User: The target is a DUF3194 domain-containing protein from Bacillaceae, and the binder is a nanobody.

Target: MVDEQLIRYAAPELYQRMMETFSAFHIHPYEVQATLLKKESGYDVTIRFSSNFSQVVTAHFSYEQASHPDEEVNRFFENAANQCRSVLMAEYYKMIKP

Starting binder: EVQLVESGGGLVQPGGSLTLSCAASGFTFPIYVMAWYRQAPGKKRELVAGIFLGSLRIYADSVKGRFTISRDNAKNSVYLQMNSLRAEDTAVYYCAALERPPGRGGTPERYWGQGTLVTVSS

Here is the predicted structure of the unmutated complex.
Amino acid sequence: MVDEQLIRYAAPELYQRMMETFSAFHIHPYEVQATLLKKESGYDVTIRFSSNFSQVVTAHFSYEQASHPDEEVNRFFENAANQCRSVLMAEYYKMIKP
Amino acid sequence: EVQLVESGGGLVQPGGSLTLSCAASGFTFPIYVMAWYRQAPGKKRELVAGIFLGSLRIYADSVKGRFTISRDNAKNSVYLQMNSLRAEDTAVYYCAALERPPGRGGTPERYWGQGTLVTVSS
């Protein structure tokens, strides 16, 4: 079984693109967990968020996309960040009630 | 030990401005949700504004457009800028820290400061 790795160490260019995108959506790095599994043809990327990191989004990217993130990578991170922001706002709204 | 110390309260005329500050210690500040609440005499404590880890913000309808919450993680501080103050803003204002580590469910631990009095009067 191939071990999951933190995206930051295994694919730093993907990590940088993720961080730029999530920062633009006002999401702190501590609010998400991003990992990857190395495959024969690229990486399976997993982003987890919300309570117990129970929300999960996934994508597969080639090694070329991991080294030179393209519009497909951008779109994935933007969609993930938008979904994450919506879920976090709902959870935080409930949390902050007096 | 968790400590929250509010400052900046005082007497101000209607239409005036005031900045409240809250200095935090005893916890890892960047992973806490910070908030301001207020309590007027004879009323229950109500949310004024909240600010989350990535700077998402929530405001009570009664203060939107007039109050701004901000945080400075380097100084472990949270601020409330209050503009266009009205008599109904008179209250004791409390800083609060809500501990729920990201990705965890459940009821957060909530820590309170001592409060700072804001009086809006002629």

Where do they meet?

Expert: At a largely helical site, around target His26 to Glu31 and Arg85 to Pro98, plus the loop near Ser51. Numbering runs sequentially along each chain, not by an antibody scheme. All structures and outcomes here are computed, with no experimental confirmation.

User: Binder Phe52, in CDR2, rests against target Met89, Tyr92 and Ile96. Would Phe52 to Gly strengthen the grip?

Expert: Yes, predicted binding strengthens, and this becomes the parent sequence. Gly52 only grazes target Tyr92, but binder Leu56 now reaches that ring, and binder Ile58 gains target Ile96 as binder Ala35 loses it. Removing bulk may let CDR2 settle closer.

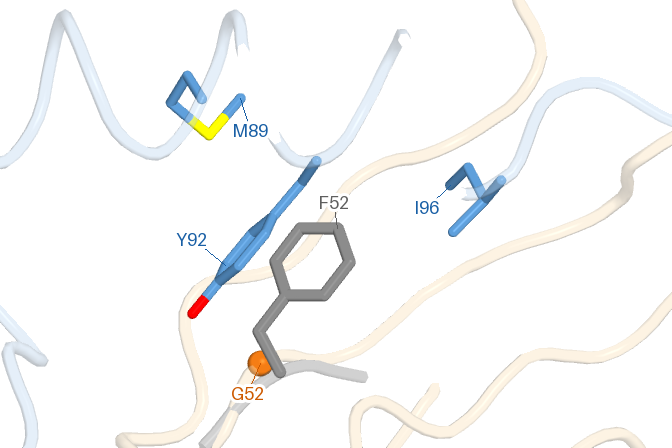
Phe52 to Gly, with the old side chain gray, the new residue orange, and target Met89, Tyr92 and Ile96 blue. In every panel, a dashed line is a polar contact in that particular model; some don't hold up in repeat predictions, and the text doesn't count them.

User: In CDR1, Ile31 touches target Tyr30. Is Ile31 to Val a gain, a loss or neutral?

Expert: Neutral in the prediction, so the parent sequence stays. Valine keeps that contact, suggesting the extra carbon adds little.

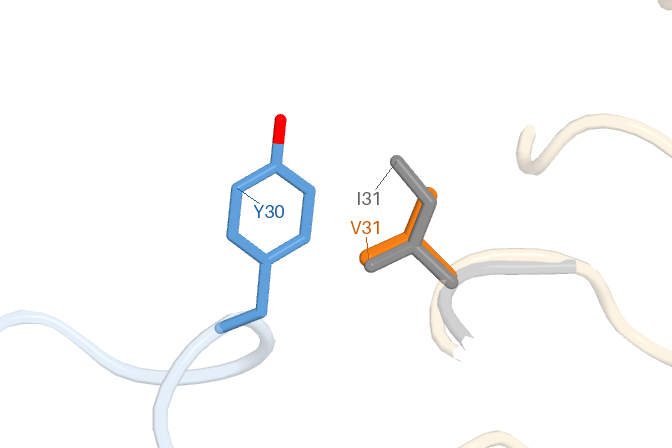
Ile31 to Val beside target Tyr30.

User: Binder Gly52 grazes target Tyr92, Leu53 meets target His28 and Glu31, and Ile58 covers target Met89, Tyr92, Tyr93 and Ile96. With Gly52 to Leu, Leu53 to Ile and Ile58 to Asn, would binding suffer?

Expert: Yes, predicted binding suffers badly, and no reliable pose emerges. Crowding at 52 or a polar group on the hydrophobic patch could contribute.

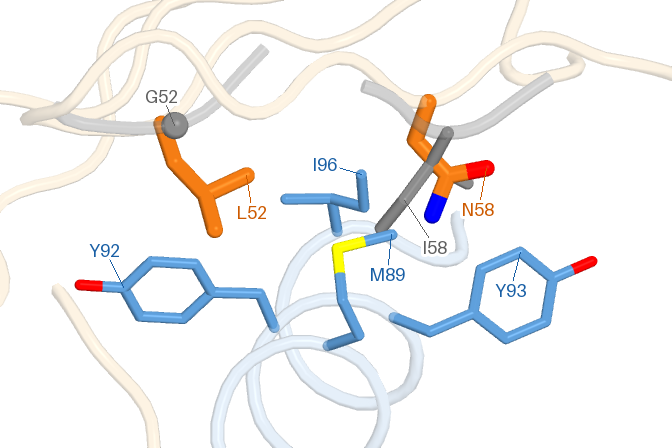
Ile58 to Asn and Gly52 to Leu near target Met89, Tyr92, Tyr93 and Ile96.

User: Binder Gly50 skims target Ile96, Leu56 contacts target His26, Arg85, Leu88, Met89 and Tyr92, and Arg110 hydrogen-bonds to the target backbone at Met95 and Lys97. What is expected from Gly50 to Phe, Leu56 to Trp and Arg110 to Asp?

Expert: Probably much weaker binding. The binder cannot be placed confidently, so the two large rings and the charge reversal all remain suspects.

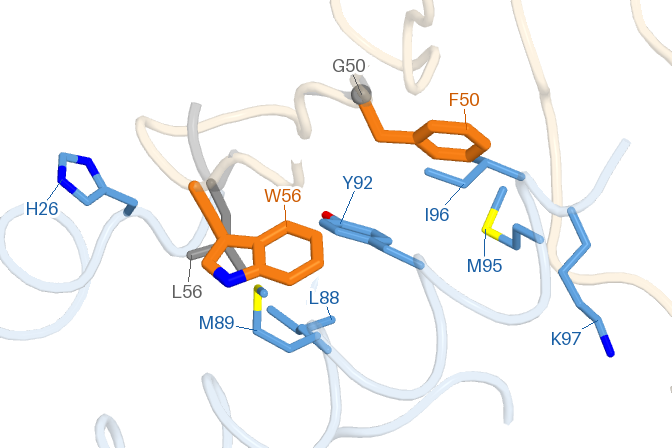
Leu56 to Trp and Gly50 to Phe, overlaid on the earlier pose, near target His26, Tyr92 and Ile96.

User: Pro102, in CDR3, brushes target Ser51. Would Pro102 to Ala tighten the grip?

Expert: No, modelled binding stays roughly where it is. Alanine just brushes target Asn52, so the proline ring seems dispensable.

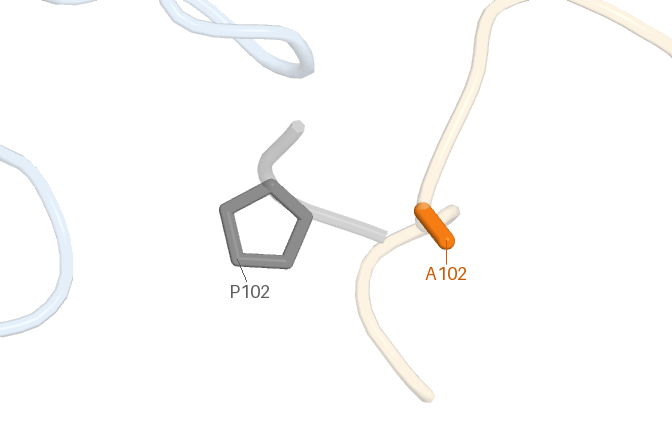
Pro102 to Ala, with the old binder overlaid on the new pose.

User: Arg100, in CDR3, forms salt bridges with target Glu31 and Glu91 and leans on Met95. How would you label Arg100 to Tyr?

Expert: A predicted gain, and the new parent sequence. Tyrosine fits against target Tyr30, Glu31, Ser51, Tyr92 and Met95 and hydrogen-bonds to Glu91, while binder Pro101 gains target Ser51. Filling this space with a polar-tipped ring apparently outweighs pairing charges.

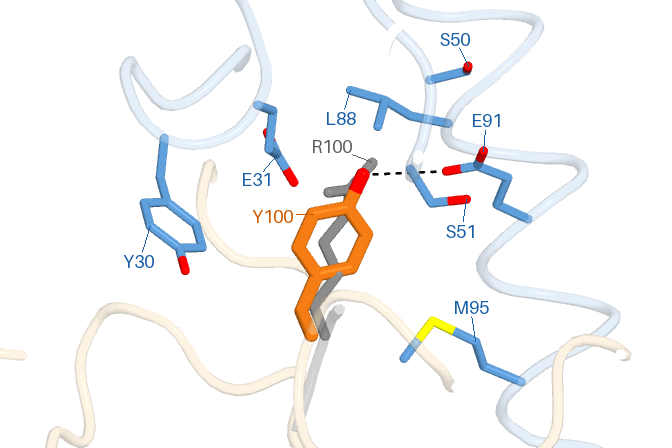
Arg100 to Tyr among target Tyr30, Glu31, Glu91 and Met95.

User: Besides that tyrosine, take binder Gly54, close to target His26, His28 and Glu31, and binder Arg57, grazing target Met89. Would Gly54 to Asn, Arg57 to Phe and Tyr100 to Gln hurt?

Expert: Yes, computed binding falls sharply. Asn54 adds a backbone hydrogen bond to target His26 and Phe57 stays peripheral, but Gln100 retains only target Tyr92 and Met95. Losing the ring is a plausible cause, though not isolated.

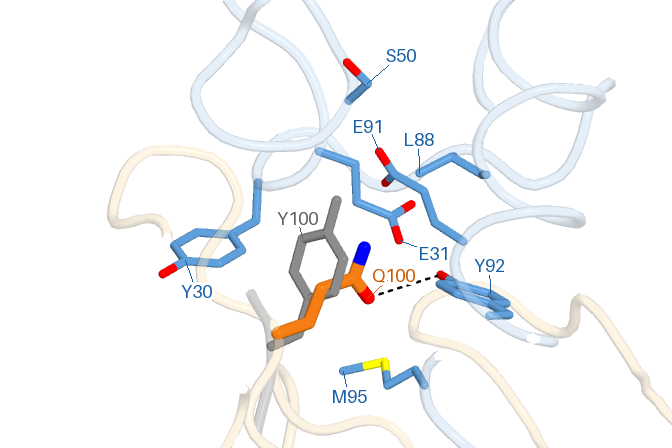
Tyr100 to Gln among target Glu31, Glu91, Tyr92 and Met95.

User: Binder Glu99 hardly reaches target Met95. What should Glu99 to Ser do?

Expert: Probably leave binding unchanged. Serine is equally marginal, and the charge appears unimportant.

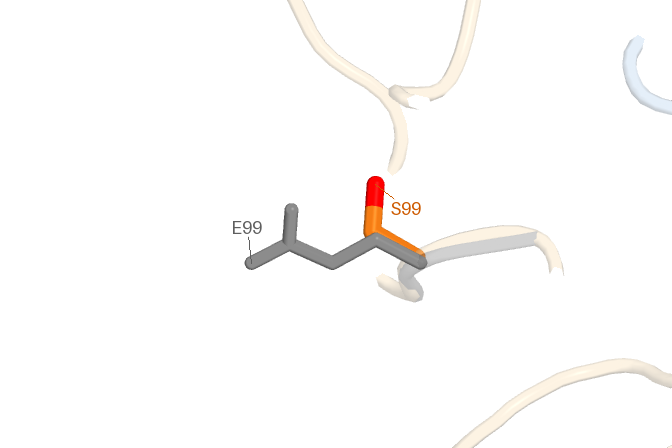
Glu99 to Ser, with no target residue near enough to draw.

User: Binder Leu53 now lies against target His28, Tyr30 and Glu31. Would Leu53 to Ile strengthen binding?

Expert: No, it weakens the predicted grip. Isoleucine misses target Tyr30, and binder Tyr100 loses target Glu31. Branching nearer the backbone probably costs reach.

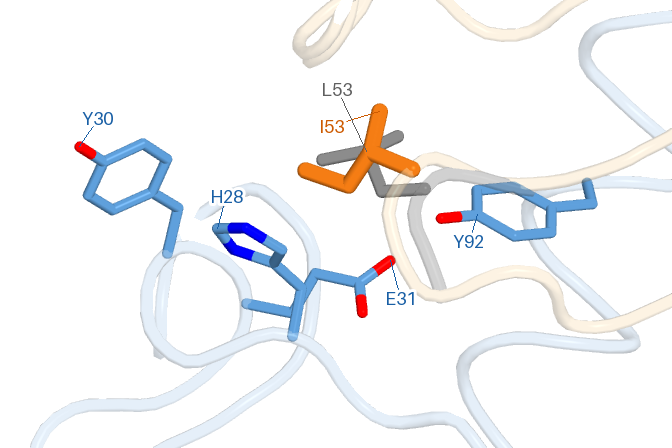
Leu53 to Ile beside target His28, Tyr30 and Glu31.

User: Arg110, in CDR3, bonds to the target backbone at Met95 and Lys97. Is Arg110 to Tyr a gain, a loss or neutral?

Expert: A predicted loss. Only the Met95 bond survives, and binder Leu53 loses target Tyr30, although binder Tyr100 gains a bond to target Ser51. Arginine's several donors likely bridge backbone carbonyls better than one hydroxyl.

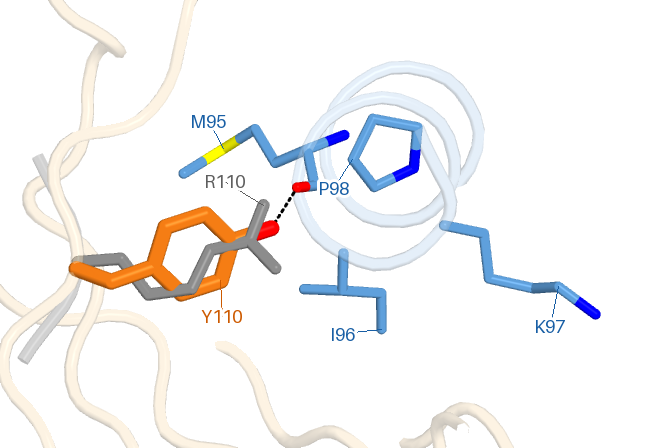
Arg110 to Tyr beside target Met95 through Pro98.

User: Binder Val33 sits on target Tyr92 and Met95, Leu56 spans target His26 and the Arg85 to Tyr92 stretch, and Glu99 skims target Met95. Would binding suffer with Val33 to Gln, Leu56 to His and Glu99 to Arg?

Expert: Yes, severely in the prediction, which yields no trustworthy pose. Making two hydrophobic contacts polar may be responsible.

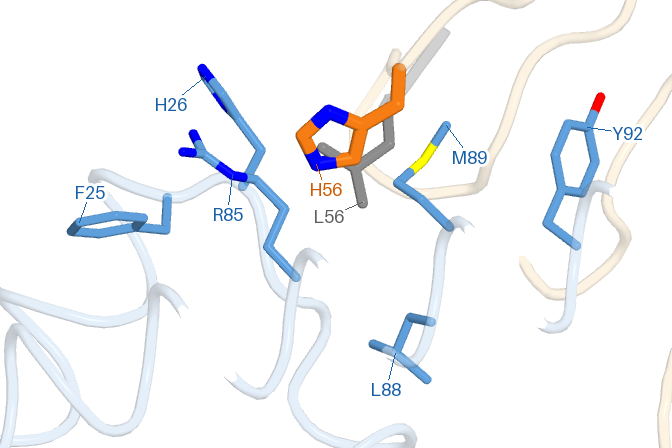
Leu56 to His among target His26, Arg85, Met89 and Tyr92.

User: Binder Leu98 presses on target Met95 and Ile96, while Gly54 and Leu56 lie by target His26. What is expected from Gly54 to His, Leu56 to Ile and Leu98 to Asp?

Expert: Probably unchanged binding. His54 meets target His26, Ile27 and His28, binder Ser55 bonds to target His26, and Ile56 keeps leucine's partners. Asp98 largely lets go, and binder Arg110 loses target Lys97. Gains and losses may cancel.

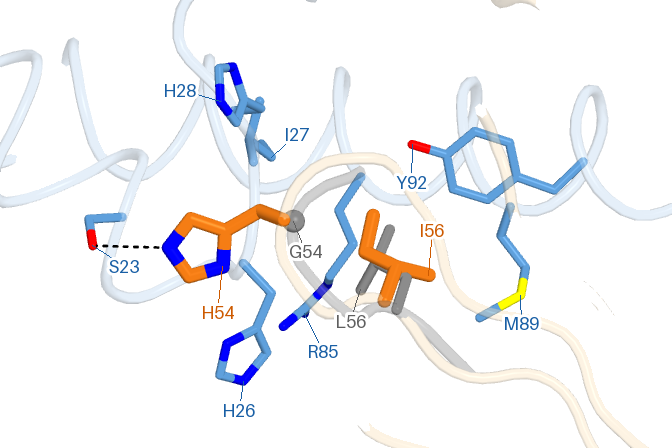
Leu56 to Ile and Gly54 to His near target His26, His28 and Met89.

User: Would Leu53 to Gly, at the binder's contact with target His28, Tyr30 and Glu31, improve the grip?

Expert: No, modelled binding weakens. Glycine makes only glancing contacts. Binder Pro30 picks up target His28 and Tyr30, apparently without making up for leucine.

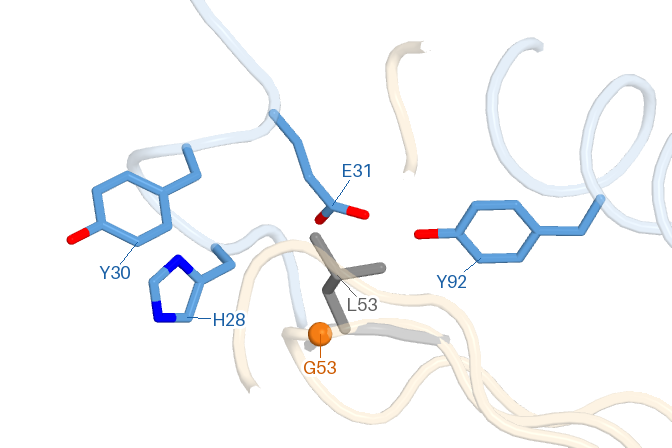
Leu53 to Gly beside target His28, Tyr30 and Glu31.

User: Binder Ile58 covers the patch around target Tyr93, Tyr100 bonds to target Glu91, and Arg110 holds the target backbone. How would you label Ile58 to Phe, Tyr100 to Arg and Arg110 to Tyr?

Expert: A large predicted loss. The pose shifts: Phe58 keeps isoleucine's partners, but Arg100 forms no salt bridges and Tyr110 misses target Lys97. Those last two residues are each disfavored alone, so both probably contribute.

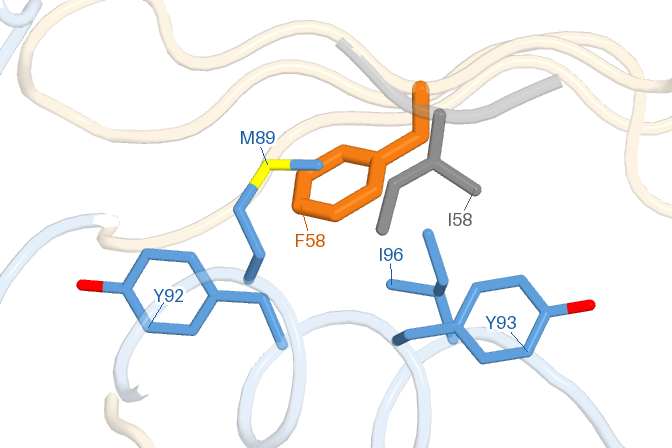
Ile58 to Phe against target Met89, Tyr92, Tyr93 and Ile96.

User: Binder Gly52 lightly touches target Tyr92. Would Gly52 to Trp hurt binding?

Expert: Yes, predicted binding drops steeply, leaving no dependable pose. Since glycine also beats phenylalanine, room here seems scarce.

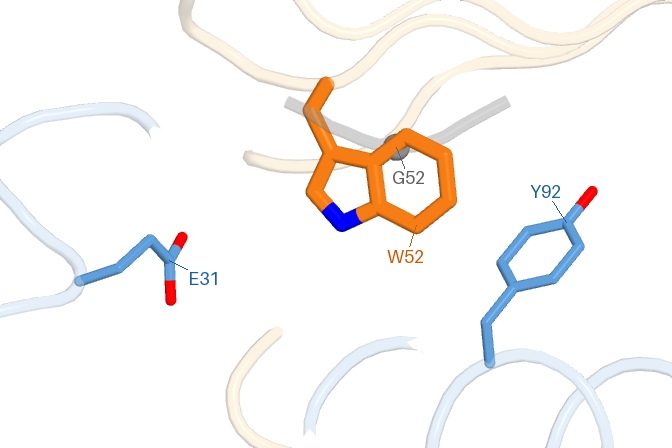
Gly52 to Trp near target Glu31 and Tyr92.

User: Val33, in CDR1, contacts target Tyr92 and Met95. What is the outlook for Val33 to Trp?

Expert: Probably greatly diminished binding. No convincing complex forms, perhaps because the indole cannot fit where valine does.

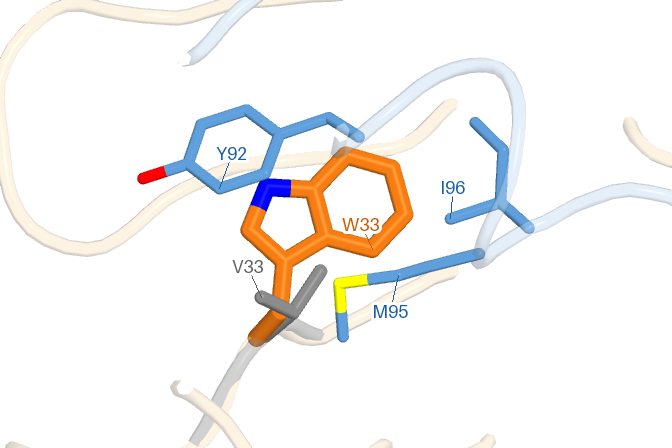
Val33 to Trp, overlaid on the earlier pose, by target Tyr92, Met95 and Ile96.

User: Gly106, in CDR3, skirts target Lys94 and Met95. Would Gly106 to Met strengthen the grip?

Expert: No, computed binding holds steady. Methionine adds contacts with target Glu91 and Lys94, so contacts alone do not explain this result.

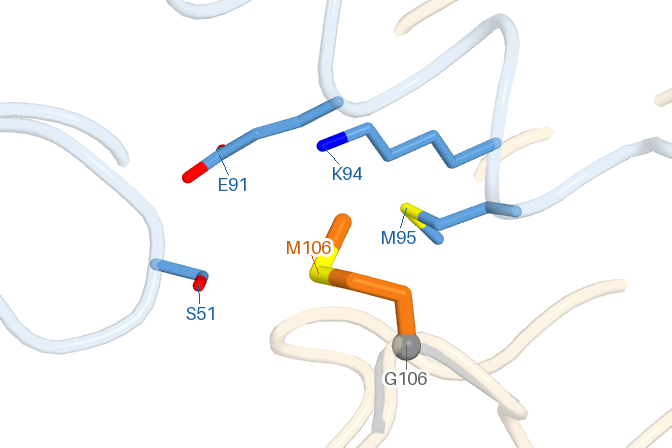
Gly106 to Met near target Glu91, Lys94 and Met95.

User: Binder Ser55 grazes target His26, Leu98 rests on target Met95 and Ile96, and Gly106 skirts target Lys94 and Met95. Are Ser55 to Gly, Leu98 to Met and Gly106 to His together a gain, a loss or neutral?

Expert: A predicted gain, and all three enter the parent sequence. Met98 keeps leucine's partners, Gly55 stays marginal and His106 finds no stable partner. Binder Tyr100 gains target Leu88 and a bond to the Ser51 backbone. The loops may settle better, but no single edit can be credited.

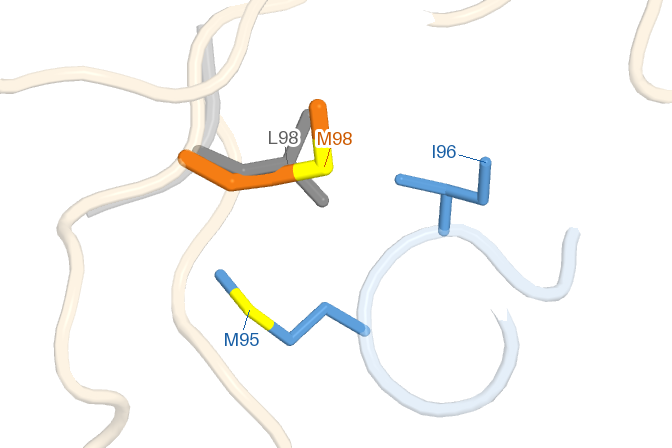
Leu98 to Met against target Met95 and Ile96.

User: Binder Ile31 touches target Tyr30, Gly54 skims the target's His26 loop, and Arg104 has no lasting contact. Would Ile31 to Phe, Gly54 to Tyr and Arg104 to Tyr harm binding?

Expert: Yes, predicted binding suffers greatly. The rings might crowd the surface around target His28 and Tyr30, but without a reliable pose that is conjecture.

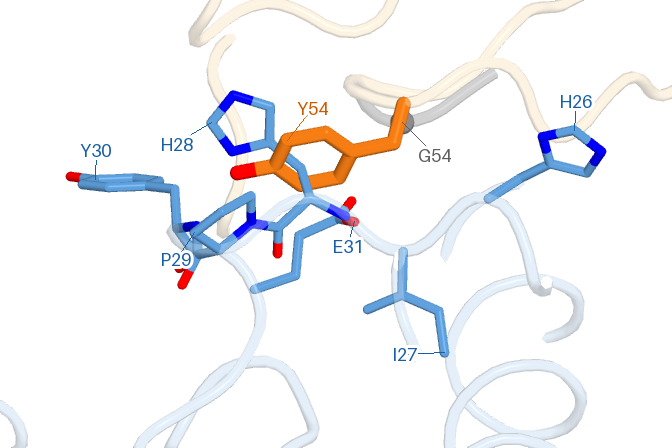
Gly54 to Tyr, overlaid on the earlier pose, beside target His26 through Glu31.

User: Which design is best overall?

Expert: The one carrying Phe52 to Gly, Ser55 to Gly, Leu98 to Met, Arg100 to Tyr and Gly106 to His. It is predicted to bind far better than the start, with a confidently modelled interface.

Final binder: EVQLVESGGGLVQPGGSLTLSCAASGFTFPIYVMAWYRQAPGKKRELVAGIGLGGLRIYADSVKGRFTISRDNAKNSVYLQMNSLRAEDTAVYYCAAMEYPPGRGHTPERYWGQGTLVTVSS

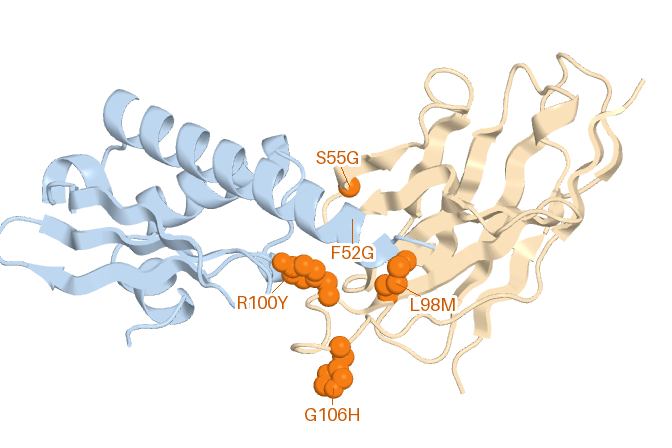
The final complex, with the target pale blue, the binder pale orange and changed side chains as orange spheres.

User: What does this target want from a binder?

Expert: The predictions favor moderately sized hydrophobic side chains over the target helix bearing Met89, Tyr92, Met95 and Ile96, supplied by binder Val33, Leu47, Leu56, Ile58 and Met98. They favor binder Tyr100 between target Glu31 and Glu91, binder Leu53 reaching target Tyr30, and glycine at binder position 52. Binder Tyr37 and Arg110 add hydrogen bonds to the target backbone, while binder positions 31, 99, 102 and 106 tolerate the single edits tried.

They disfavor large rings at binder positions 33 and 52, isoleucine or glycine at 53, and tyrosine at 110. Polar residues at 33, 56 and 58 also look risky, though that evidence comes only from combined edits.